A binder for this site on a DinB-like domain-containing protein from Chloroflexota has to cover a largely helical surface where methionine, leucine and proline lie among polar and charged groups. Burying the greasy side chains is generally favorable, but any polar group buried with them loses its water and needs a new partner. All structures and binding effects here are model predictions, and experiments might show something different.

Target sequence: MTSRPGDDRERLVRDLEQARNELRASFQGLSDEQLTQTGAVGEWSVKDVLSHVASWEETALPDLARLARGDTPVLASIDLYAANFDPMNAMIMSLRRNLSLPQVLRELDILRADFLAAVARLPDSVLVEGQFGRVLVQITAEHDQEHAQHILEWRKQEGL

Starting minibinder, 63 residues: GAELKIFIKGKDVTLEFYDSDSGISFRLDFKRAGIDDHLAIELIKYHLANKYPDFRIEVIDLN

This is the structural model for those sequences.
């Protein structure tokens, strides 16, 4: 049975929204002190995790724009599931460490809105199975879910 | 202007970045041990190129 045009987009957007809701729920109710407490994930605070999540969407946006124009996405030459992101993540965190908690929370919302708008502009053809546009959206949802689980596990361990 | 310097000695890599317009800088050390570590520089270049499209790259071989 063949999917109708737009079915893939609707499913992917629903997954993004559900994953973001899970992420937001994971840190709901934490005080500013708890959000900035180091050690939620390795040496990172929840604030650091959220800054990192936002930075991934910022990193992906130029390739979503390329896909919307029919241009070759640069990240398509990189196996995103196999690559070692640790050096890039360390670089990004060193650049973003001095952002305030309100700035990080604003960026989380703004970059997600930009990401959703960028997905809305993609042709359906780049979102079907096997296409890199689908990979970018799937990874983004999975990334939210992964960090939501890390935050929930930390809260459970800490009695928060 | 923005400049990325890449210092390479065997598998050891040092990145030094400075943008004179914003004052933003960073330094990062890591090893290129396998193919997944080799791609780390390409990811960093991708990120910087999107934010600083006219930045310069200098590769310095210390071997």

The binder's first helix lays Leu43, Ile44 and Leu48 across the target surface around Met88 and Met91, while its Tyr46 and His47 hydrogen-bond to target Thr59. From the third strand, binder Phe26 covers target Met91 and Leu95, and binder Phe30 meets target Pro87. Each step makes substitutions in the incumbent, the best binder so far.

Step 1 makes L28F and D36A, and predicted affinity rises. On the third strand, leucine only grazes target Pro87, Ala90 and Met91, whereas the broader phenylalanine rests against them. Helix position 36 gives up its backbone hydrogen bond to target Asn84, and binder Lys51 loses its salt bridge to target Glu58. Extra nonpolar burial may outweigh these losses, though neither substitution is tested alone. Both carry forward.

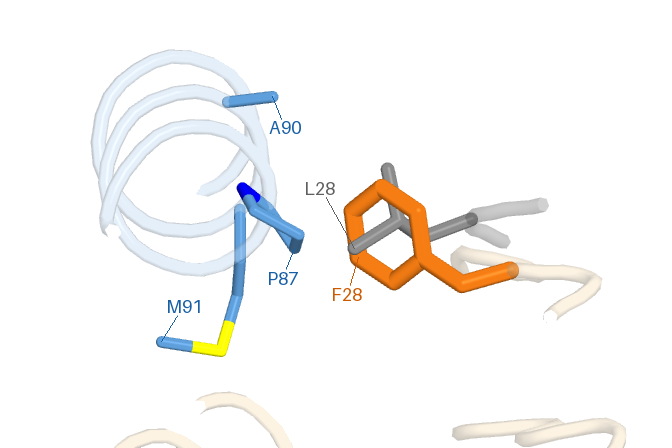
L28F beside target Pro87, Ala90 and Met91, with the old side chain gray, the new one orange and target residues blue. Here and below, any dashes link polar atoms that lie close in one sampled model; a bond that most other predictions lack is treated as absent in the text.

Step 2 combines S25G, F28W, L48F and K51Y, and comes out far behind in the prediction. The binder can no longer be placed reliably. Larger rings at positions 28 and 48 may crowd target Met91, which both old side chains touch, and glycine may loosen the strand.

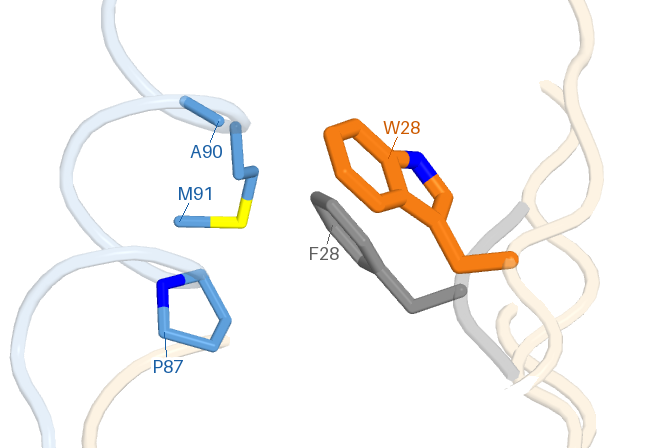
F28W overlaid on the incumbent's pose, near target Pro87, Ala90 and Met91.

With E42A and L43Y in step 3, predicted affinity falls sharply. In the incumbent, both helix residues touch target Ile78, and the leucine also reaches target Phe85 and Met88. The variant has no dependable pose, so disruption of this nonpolar patch is only a guess.

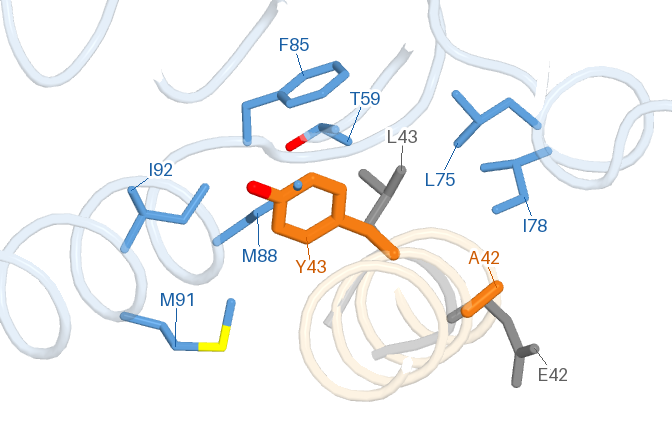
L43Y and E42A overlaid on the incumbent's pose, near target Ile78, Phe85 and Met88.

Step 4 pairs L39N with L43Y, and predicted affinity falls. The binder adopts a different pose: helix position 39 leaves target Ile78 and Ala83, and the tyrosine lies against target Ser94, away from the hydrophobic patch that leucine occupied. Leaving that patch may explain the decline.

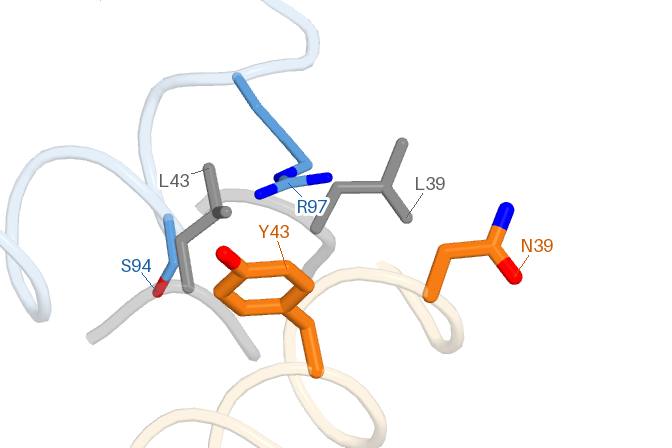
L43Y and L39N with target Ser94 and Arg97, the old binder overlaid on the new pose.

Step 5, I8K with L43Y, lands far behind in the prediction. Binder Ile8, on the first strand, has no lasting target contact, so a charge there might disturb the binder's own fold. The pose is too uncertain to separate this from the tyrosine's effect.

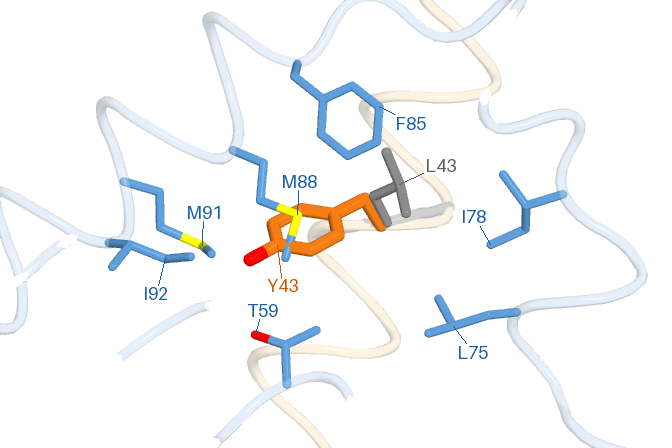
L43Y overlaid on the incumbent's pose, among target Thr59, Ile78 and Met88.

In step 6, F28L and R32N lower predicted affinity steeply. The ring covering target Pro87, Ala90 and Met91 is removed, while binder Arg32 sits in a loop with no regular target contact. No trustworthy pose emerges to show which loss matters.

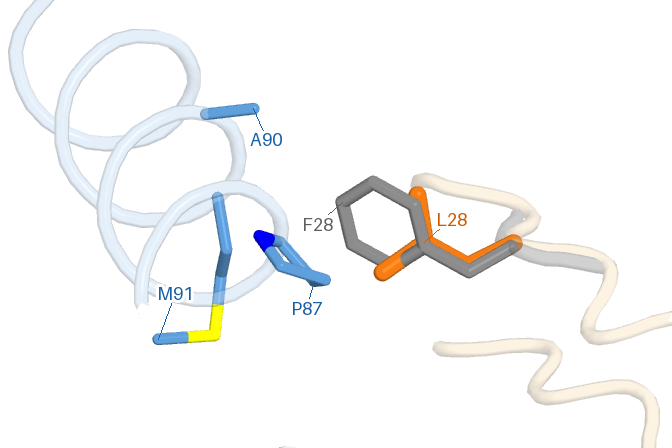
F28L overlaid on the incumbent's pose, beside target Pro87, Ala90 and Met91.

Step 7 brings F28L, I35T, L39N and E42A, and comes out ahead in the prediction. Binder Leu28 keeps only target Pro87. Along the binder's helix, Thr35 stays off the interface, Asn39 retains target Ile78 but loses Ala83, and Ala42 merely brushes that isoleucine. Binder Lys51 regains its salt bridge to target Glu58, which may help, but the thinner contacts at the substituted positions do not explain the gain. This variant becomes the incumbent.

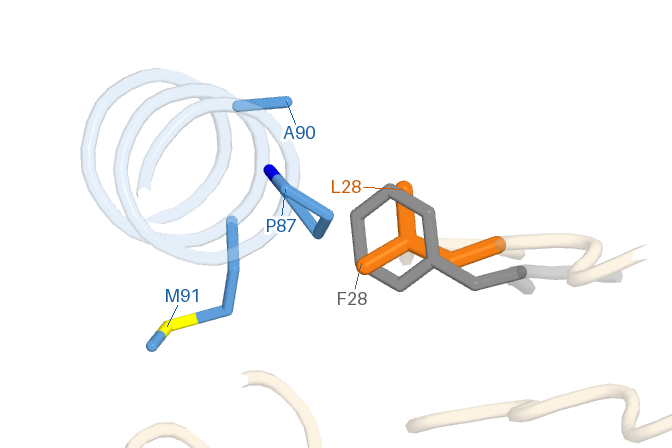
F28L beside target Pro87, Ala90 and Met91.

Step 8 introduces L43V, Y46W, N50S and K51L, and predicted affinity drops a long way, leaving the pose unresolved. All four lie on the helix's contact face. Valine has less reach toward target Leu80 and Met88, tryptophan lacks tyrosine's hydroxyl, serine offers less surface to target Pro62, and leucine cannot form a salt bridge with target Glu58. Any of these could contribute.

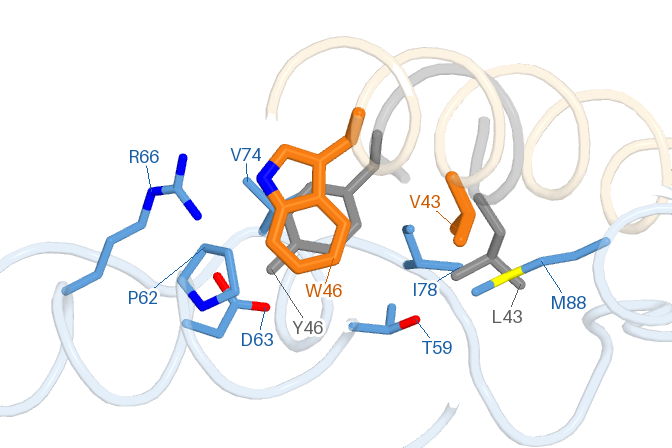
Y46W and L43V with target Thr59, Asp63, Val74, Ile78 and Met88.

F26V and F30T put step 9 behind in the prediction. Valine still touches target Met91, Ser94 and Leu95, and binder Leu15 now reaches that methionine, but threonine loses the contact with target Pro87. Aromatic rings fit well against proline and methionine, so the smaller strand residues probably cover them less effectively.

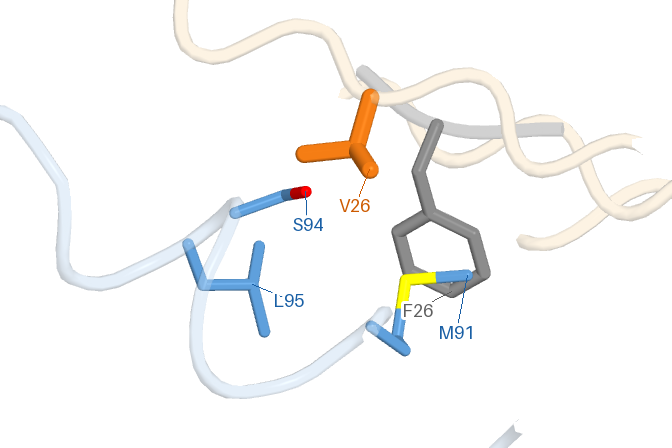
F26V against target Met91, Ser94 and Leu95.

Step 10 makes R32N and L43Y, and predicted affinity rises greatly. Loop position 32 stays clear of the target. The tyrosine keeps leucine's contacts with target Leu80 and Met88, trades Ile78 and Phe85 for Leu75 and Met91, and hydrogen-bonds to target Thr59. A ring tipped with a hydroxyl seems suited to a greasy pocket that includes a polar partner. Binder Asn39 also gains a hydrogen bond to the backbone of target Asp79.

Both substitutions carry forward, although each appears earlier in losing variants. The binder now has Leu28, Thr35, Asn39 and Ala42 together, which may let it seat the tyrosine; steps 3 and 4 suggest that neither Ala42 nor Asn39 alone suffices.

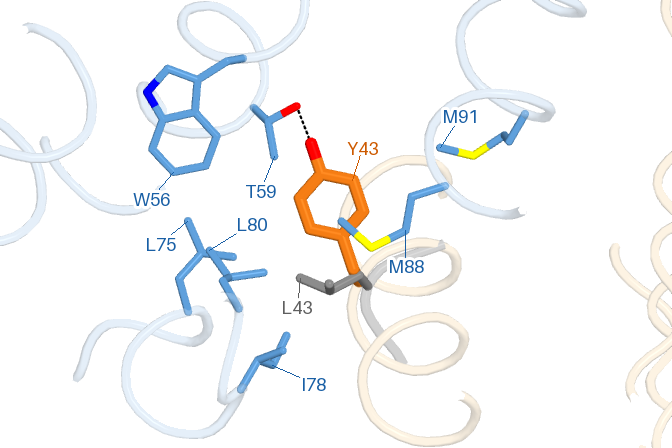
L43Y among target Thr59, Leu75, Leu80, Met88 and Met91.

Step 11 tries N32D, A42E, H47F and A49R, and finishes far behind in the prediction. Phenylalanine touches target Ile92 and Leu95 but cannot replace histidine's hydrogen bond to target Thr59, a plausible cost. The bond from binder Asn39 to target Asp79 also disappears. Position 42 still meets target Ile78, and positions 32 and 49 remain off the interface, though indirect effects are possible.

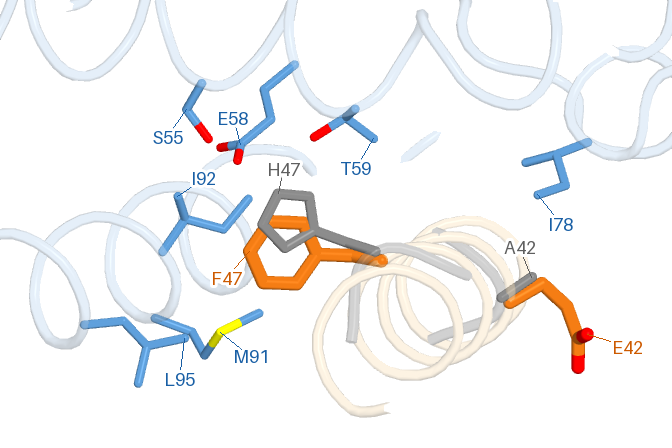
H47F and A42E with target Thr59, Ile78, Ile92 and Leu95.

Under F30M, A36G, Y43K and Y46E in step 12, predicted affinity falls heavily, and the binder's placement is uncertain. Both tyrosines that bond to target Thr59 give way to charged side chains, which are probably costly to bury near target Leu75. Glycine may also weaken the helix, and methionine replaces the ring at target Pro87.

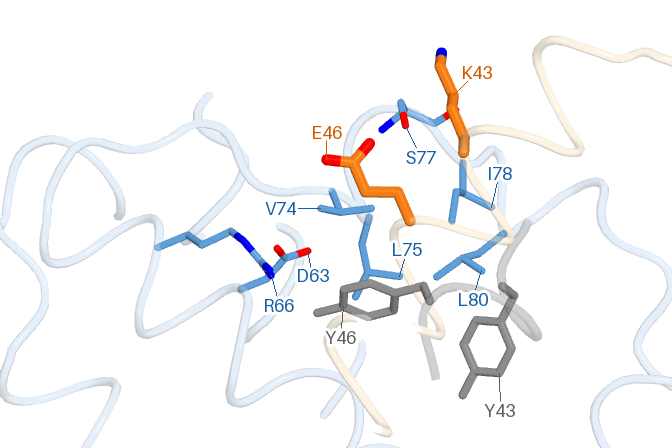
Y43K and Y46E overlaid on the incumbent's pose, near target Asp63, Val74, Leu75 and Leu80.

Step 13 applies F17I, F30S, Y46R and H47L, and trails by a wide margin in the prediction. With no reliable pose, only the old contacts offer clues: binder Tyr46 and His47 bond to target Thr59, binder Phe30 covers target Pro87, and binder Phe17 skims target Leu95. Removing them together may leave too little to orient the binder.

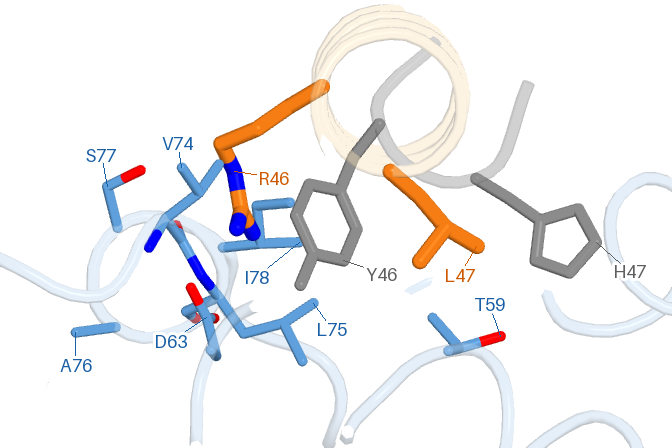
Y46R and H47L overlaid on the incumbent's pose, near target Thr59, Asp63 and Leu75.

In step 14, F26I and Y52I send predicted affinity far down. Position 26 keeps its neighbors, but loop position 52 lets go of target Leu95. Binder Tyr43 and His47 also lose target Met91, and binder Tyr46 loses its bond to the target's Thr59 backbone, suggesting that strand and loop changes can shift the helix.

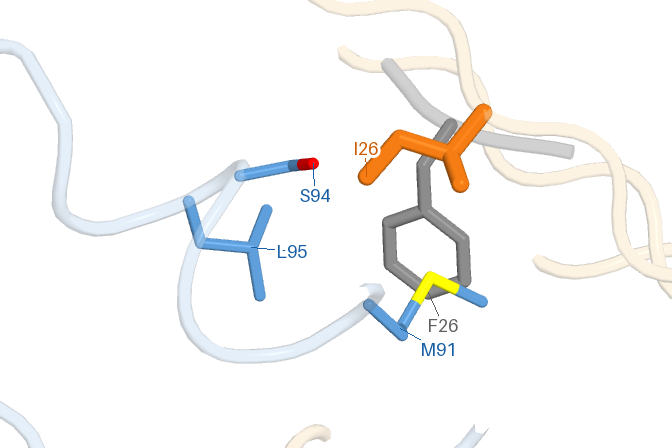
F26I against target Met91, Ser94 and Leu95.

Step 15, F26L with L28H, comes out behind in the prediction. Both strand positions keep their target partners, Met91, Ser94 and Leu95 for the first and Pro87 for the second. Yet binder Tyr43 and Tyr46 lose their hydrogen bonds to target Thr59, so the cost again appears to be indirect.

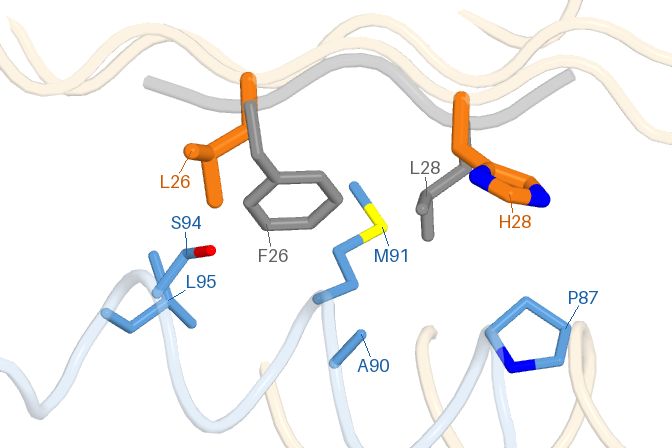
F26L and L28H beside target Pro87, Met91, Ser94 and Leu95.

Step 16 makes D37Q, Y43W, Y46Q and K51R, and predicted affinity falls sharply, with no settled pose. Tryptophan is bulkier than tyrosine and lacks its hydroxyl, while glutamine offers no ring to target Val74 and Leu75. The other substitutions may disturb the hydrogen bond to target Asn84 and the salt bridge to target Glu58.

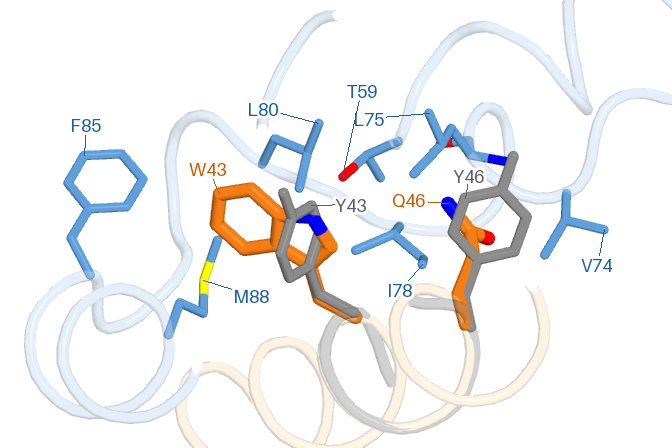
Y43W and Y46Q overlaid on the incumbent's pose, near target Thr59, Val74, Leu75 and Met88.

The best design overall is the incumbent from step 10, carrying R32N, I35T, D36A, L39N, E42A and L43Y. It stands far ahead of the start in the prediction, with a confidently modelled interface.

Final sequence: GAELKIFIKGKDVTLEFYDSDSGISFRLDFKNAGTADHNAIAYIKYHLANKYPDFRIEVIDLN

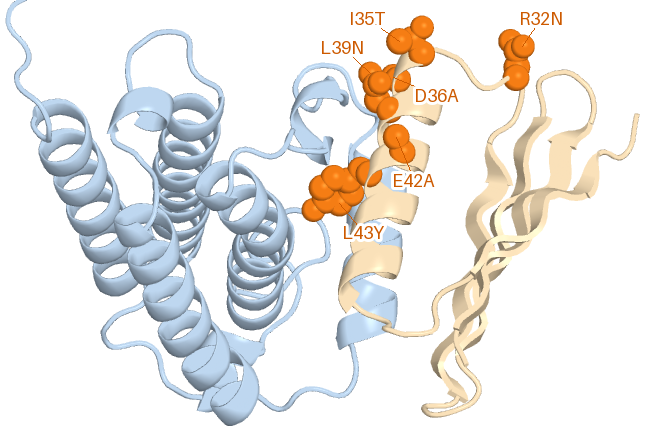
The final complex, with the target pale blue, the binder pale orange and side chains that differ from the start as orange spheres.

The predictions favor a binder helix that combines nonpolar burial with hydrogen bonds to target Thr59, through tyrosines at 43 and 46 and histidine at 47. Tyrosine at 43 is favored only in a background that includes binder Asn32, Thr35, Asn39 and Ala42. Hydrophobic binder residues Ile44 and Leu48 cover target Met91, and at the edges binder Asp37, Asn39 and Lys51 supply polar partners for target Asn84, Asp79 and Glu58, respectively. On the strand, the favored set is phenylalanine at 26 and 30 with leucine at 28, supported by loop Tyr52 against target Leu95. Because substitutions come in groups, the cautions are tentative: the predictions disfavor shrinking the rings at 26, 30 and 52, putting charge or tryptophan at 43 or 46, and replacing the histidine at 47 with a purely nonpolar side chain.